# Reading the interface of a DUF7716 minibinder

The surface we are looking at is rich in acidic side chains, spread over short helices and loops, with a few arginines and small hydrophobic patches among them. It belongs to a DUF7716 domain-containing protein from Actinomycetes, and a 72-residue minibinder covers it, mainly with its second and third helices.

The target: MTWEGVLADVPQFRRELPHVFFQRCPTRGYEPCLAVDEDEFEPNEDVPAVARSRGFTHGLPADDVFQVMENLRQQDPHADRDVLLRAITHSFEWDAFIDLSEI

The starting binder: SERERIRRQYESFKAMYDRLLARHPGAPRSLRIASRHLLRLYREALETGDFDLVSERAAARLRRRIERYEAQ

This is the structural model for those sequences.
């Protein structure tokens, strides 16, 4: 699947408790990601084999994506997809919400 | 009632998760993250009355993962 698809479906998606895995932080909506549910994990794994074997070794829970989107919407309700992807990248790299007043 | 059913599920899962952490402080990060996410969804459902927010299937998958982890 793609980040474009994840961003479009996040409200429904987070109810299923998936983890969103990716190869590198996205800058475009067409970039690939992989959503996996709890059934895909061996009990001790943090990166399931289906993701690891394809290089999708970086993960965010869908709820984190939802919280980033809600935070961004409060700052700029008209933020486009590219700004959303920037906010997600910021959250992954810094473990903090982006602040648009600083950029 | 639906609210009472969700409250019981929440309390049951919270107890399961608290036991997991007490017995296995080294539990995988992905498992802890998913568990905190489910706890948040339960609390939000109880607060807002949107009880469809918690997927029964997803909650069951997570409980099974905890059970499998503890059984090894």

Every structure and binding effect here comes from computation, not measurement. Each mutant is built on the best design so far, which we call the current lead.

## Helix 3 and its neighbors

We begin with R65S and R68M. The binder's Arg65 pairs with the target's Glu38, lies against Phe41 and hydrogen-bonds to the Glu45 backbone, while its Arg68 pairs with Glu42. In this mutant, predicted binding is greatly diminished. No reliable complex emerges, plausibly because an acidic stretch loses both positive partners.

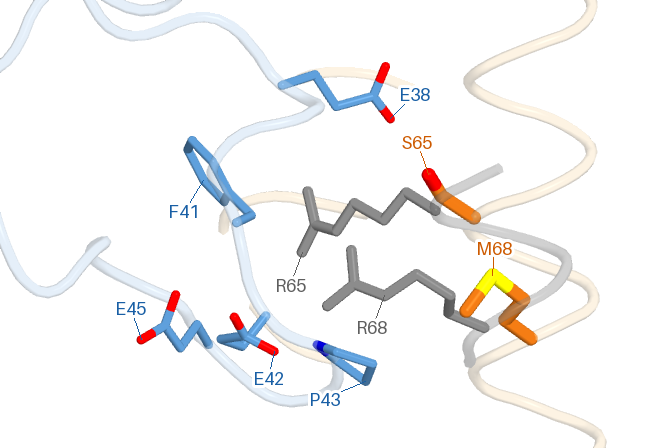
R65S and R68M near target Glu38, Phe41 and Glu42, with old side chains gray, new ones orange and target residues blue. The close-ups each come from a single predicted structure, whose polar contacts are dashed; a bond that most other predictions lack is treated as absent in the text.

Now take A34L with A58E. The binder's Ala34 grazes the target's His19 and Glu38, and its Ala58 nestles against Glu16 and Leu17. The bottom line is much poorer predicted binding. The placement becomes uncertain. A glutamate beside the target's Glu16 may be repelled, though either larger side chain could crowd the interface.

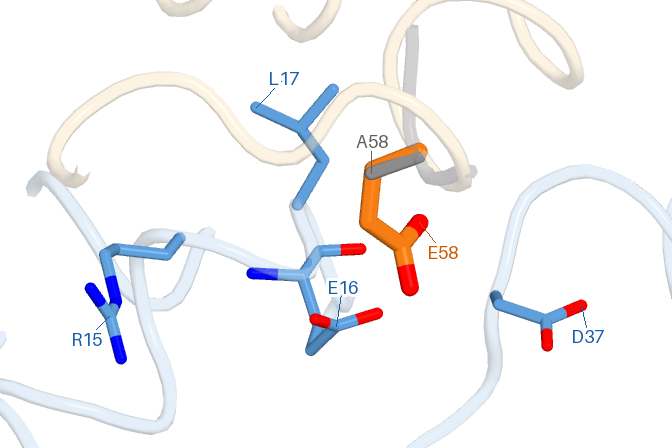
A58E laid onto the earlier pose, near target Glu16, Leu17 and Asp37.

P28H and L62R replace a loop proline resting on the target's Asn44 and a helix 3 leucine against its Glu38. Against the current lead, they are predicted to make a poorer binder. The histidine adds contact with target Asp46 and the arginine with Pro18, but binder His37 and Leu38 leave target Leu17. That lost packing may outweigh the gains.

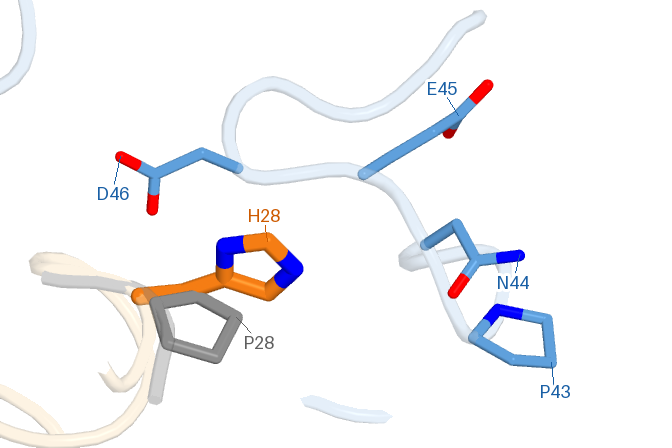
P28H beside target Asn44 and Asp46.

A58T alone changes the alanine tucked against the target's Glu16 and Leu17. Predicted engagement of the target wanes sharply. The model finds no convincing arrangement, which suggests too little room for threonine, let alone the earlier glutamate.

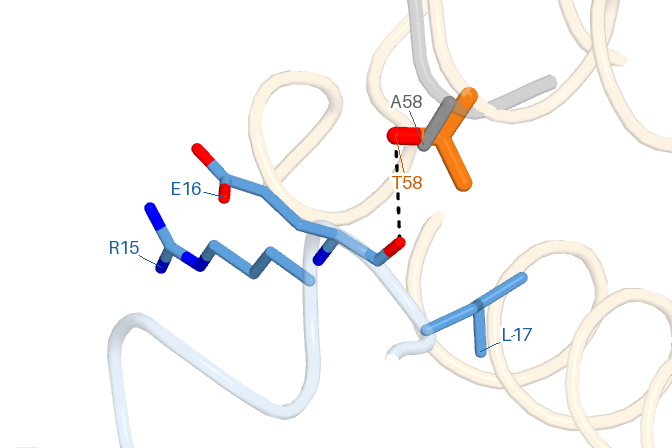
A58T beside target Arg15, Glu16 and Leu17.

## The flanking loops and helix 2

P28K replaces the proline on the target's Asn44, and L53A trims a leucine that skims its Arg14 and Arg15. Compared with the current lead, the pair is predicted to reduce affinity greatly. No dependable pose remains. Such light contacts hardly explain that, although proline's rigidity may help shape the binder's loop.

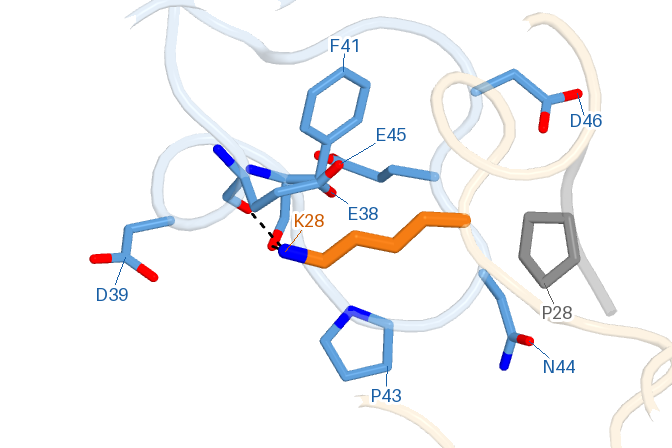
P28K near target Pro43, Asn44 and Asp46.

Next come H37Q and D52E. The binder's His37 touches the target's Arg14, Leu17 and Asp63, and the backbone of its Asp52 bonds to Arg15. Mutant versus current lead: about equivalent in predicted binding. Gln37 trades a hydrogen bond to the target's Arg14 backbone for one to the Asp63 backbone. Glu52 keeps its bond, presumably because that needs no particular side chain.

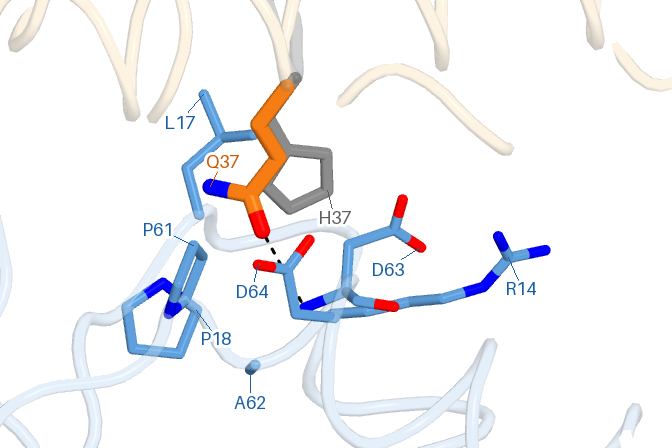
H37Q among target Arg14, Leu17 and Asp63.

## Opposite the target's Glu38

R65I alone replaces the arginine that reaches the target's Glu38, Phe41 and Glu45. In this mutant, predicted binding is severely diminished. No trustworthy pose is found. Isoleucine offers a hydrophobic surface, so the likely missing ingredients are arginine's charge, reach and hydrogen bonding.

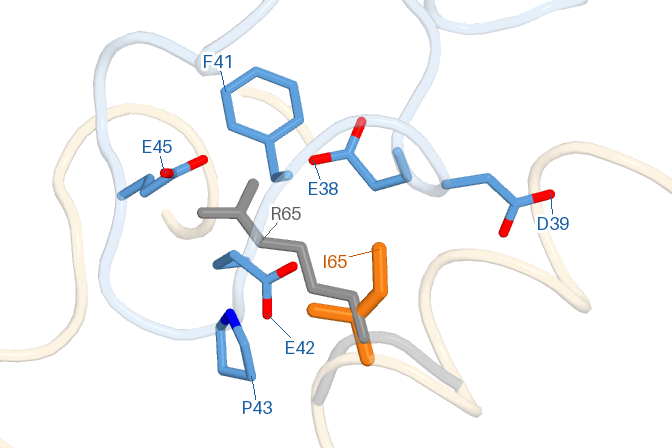
R65I laid onto the earlier pose, near target Glu38, Phe41 and Glu45.

R65E changes that same arginine, while L41V shortens a binder leucine that brushes the target's Arg14, Arg15 and Leu17. The prediction comes down to far poorer binding. The complex is unresolved. Facing the target's Glu38 with another acid probably hurts, though we cannot separate out the valine's effect.

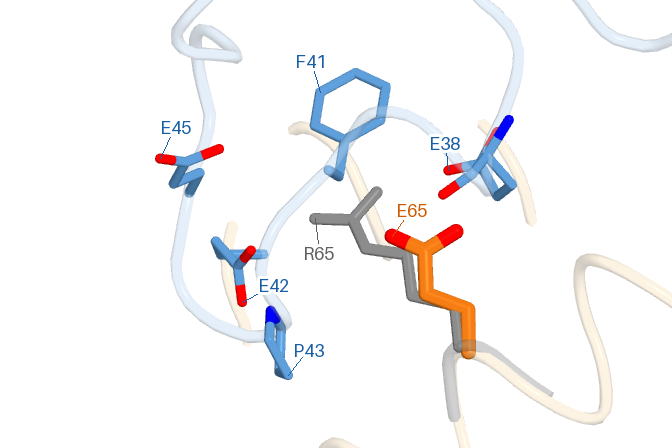
R65E laid onto the earlier pose, near target Glu38, Glu42 and Glu45.

Consider S55N with L62V. The binder's Ser55 hydrogen-bonds to the target's Glu16, and its Leu62 leans on Glu38. Against the current lead, we get a better predicted binder, and both substitutions carry forward. Asn55 keeps the bond, Val62 only brushes the target, and binder Leu41 settles onto target Leu17. A smaller residue at 62 may ease the fit, but neither substitution is tested alone.

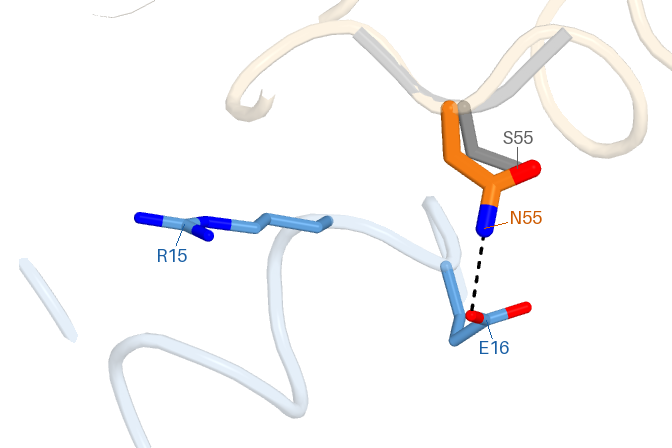
S55N beside target Arg15 and Glu16.

## Across both helices

S30R and H37Y both fall in helix 2. The binder's Ser30 hydrogen-bonds to the target's Asp46 and Glu45 backbone, while its His37 lies on Leu17 and Asp63. Predicted engagement falls steeply. The binder adopts another pose, with Arg30 skimming target Val47, Thr57 and Gly59, and Tyr37 on Pro61 and Asp63. Either bulkier residue could have dislodged it.

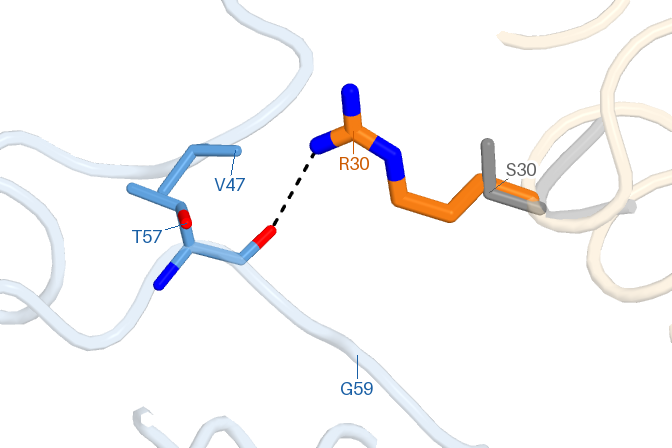
S30R near target Val47, Thr57 and Gly59, with the old binder laid onto the new pose.

L31Q alters a leucine just touching the target's Glu38, and R61D replaces an arginine that forms salt bridges with its Glu16 and Asp37. Compared with the current lead, they are predicted to lower affinity drastically. The binder has no settled placement. Aspartate among these acids is a likely cause, though the glutamine may contribute.

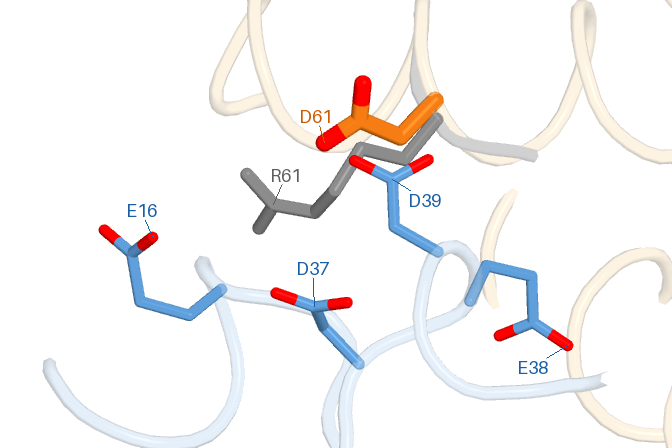
R61D laid onto the earlier pose, near target Glu16, Asp37 and Asp39.

R61K changes that arginine too, together with I33L, where isoleucine rests on the target's Pro61. Mutant versus current lead: stronger in the prediction, so we keep both. Lys61 holds target Asp37 but releases Glu16, Leu33 stays on the proline, and binder Arg40 gains a salt bridge to target Asp64. Preserving charge and hydrophobic packing may permit a better seating, with the credit undivided.

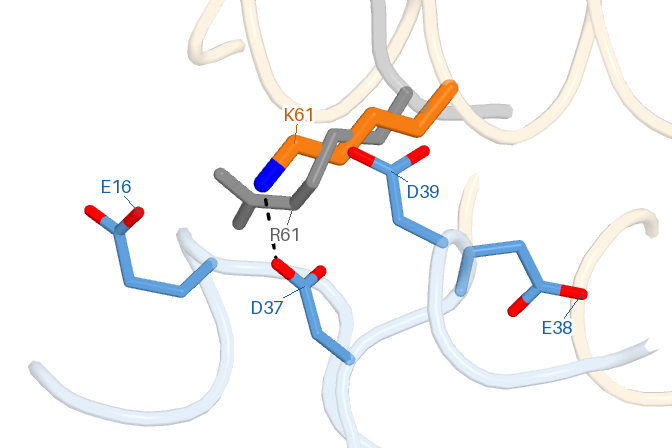
R61K among target Glu16, Asp37 and Asp39.

Then we have L33S and K61R, replacing the leucine on the target's Pro61 and the lysine paired with its Asp37. For this mutant, predicted binding is diminished. Arg61 recovers its bonds to target Glu16, and Ser33 still touches the proline, but binder His37 loses target Pro61 and Ala62. Serine may cover that patch poorly, although the arginine could share the blame.

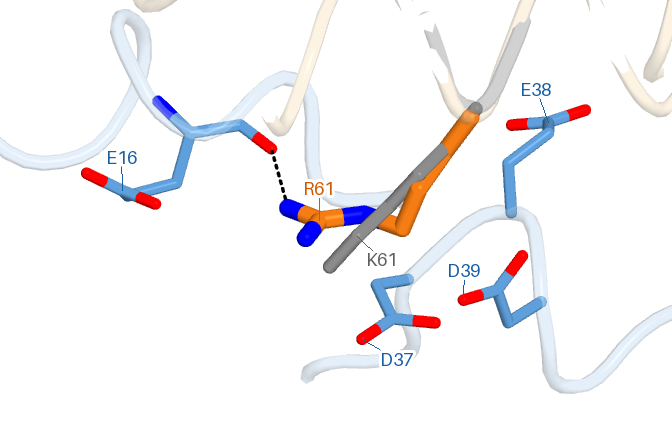
K61R among target Glu16, Asp37 and Asp39.

## Around the target's Arg15 and Leu17

D52N neutralizes a loop aspartate that now only grazes the target's Arg15. The bottom line: predicted binding is essentially unaffected, and the current lead stays. Asparagine makes equally faint contact, so the charge here seems to matter little.

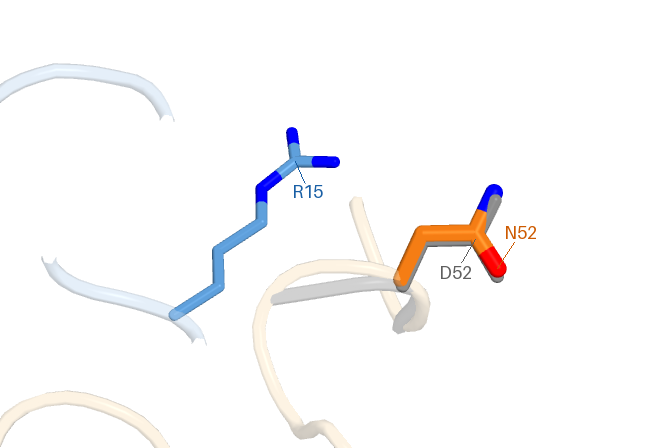
D52N beside target Arg15.

L38R replaces a helix 2 leucine lying against the target's Leu17. Against the current lead, it is predicted to leave a poorer binder. Arg38 hydrogen-bonds to the backbone of target Arg14 and Arg15, but neither it nor binder Leu41 now packs against Leu17. The new polar bonds apparently cannot repay the lost hydrophobic contact.

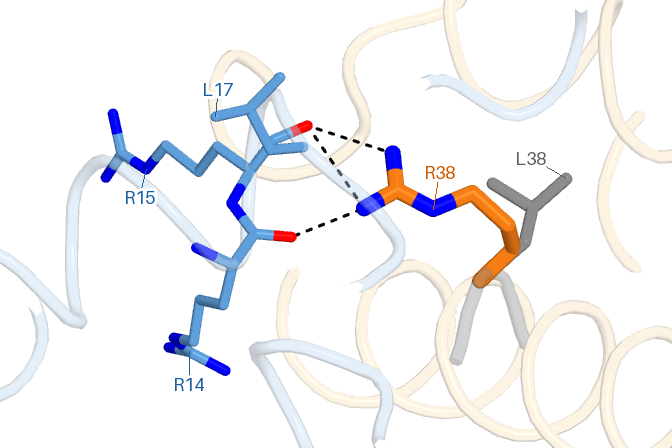
L38R near target Arg14, Arg15 and Leu17.

H37S shrinks a histidine that now touches the target's Arg14, Leu17, Pro61, Ala62 and Asp63. Predicted engagement intensifies, and this becomes the current lead. Ser37 retains only Asp63, but binder Arg36 pairs with target Asp95, Arg40 reaches Gln67, and Arg29 bonds to the Phe92 backbone. Less bulk may let helix 2 settle, consistent with the neutral glutamine mutant and the displaced tyrosine mutant.

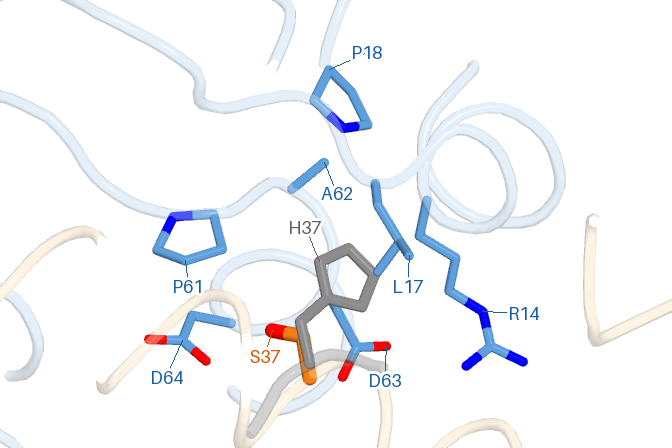
H37S among target Arg14, Leu17, Pro61 and Asp63.

L53Y and A59S change a leucine against the target's Arg15 and an alanine skimming its Leu17. Compared with the current lead, they are predicted to roughly preserve affinity, and neither is kept. Tyr53 adds a hydrogen bond to target Arg14, while Ser59 remains marginal. A bond at this edge may gain little over bonding to water.

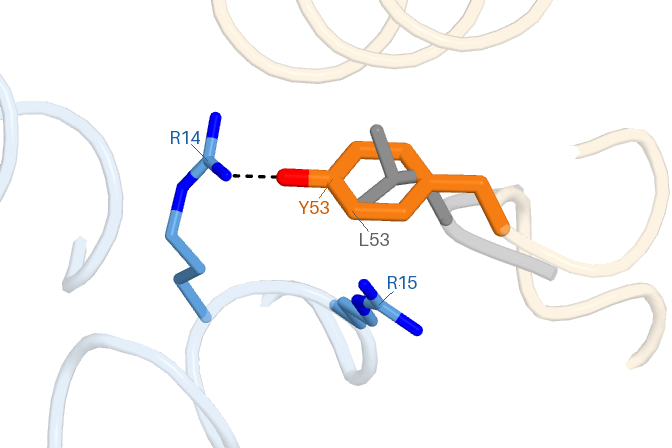
L53Y beside target Arg14 and Arg15.

## What this surface asks of a binder

The best design carries I33L, H37S, S55N, R61K and L62V. Its modelled interface is confident, and its predicted binding is far better than the starting design's.

Its sequence: SERERIRRQYESFKAMYDRLLARHPGAPRSLRLASRSLLRLYREALETGDFDLVNERAAAKVRRRIERYEAQ

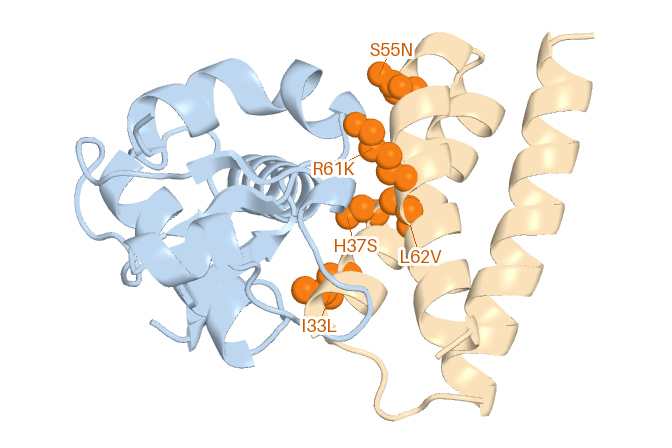
The final complex, with the target pale blue, the binder pale orange and side chains that differ from the start as orange spheres.

The predictions favor positive side chains facing the target's acids. The clearest case is binder Arg65 against target Glu38. Binder Lys61 serves target Asp37, Arg68 serves Glu42, and Arg36 and Arg40 meet the patch of Asp63, Asp64 and Asp95.

They also favor hydrophobic cover, with binder Leu38 and Leu41 on target Leu17, and Leu33 on target Pro61. Tight spots seem to want small residues: alanine at binder position 58, serine at 37 and, less certainly, serine at 30 and valine at 62. Binder position 55 keeps a polar partner for target Glu16, while position 52 tolerates similar side chains.

The modelling argues against acids at binder positions 58, 61 and 65, against extra bulk in the tight spots, and against trading the packing on target Leu17 for additional hydrogen bonds.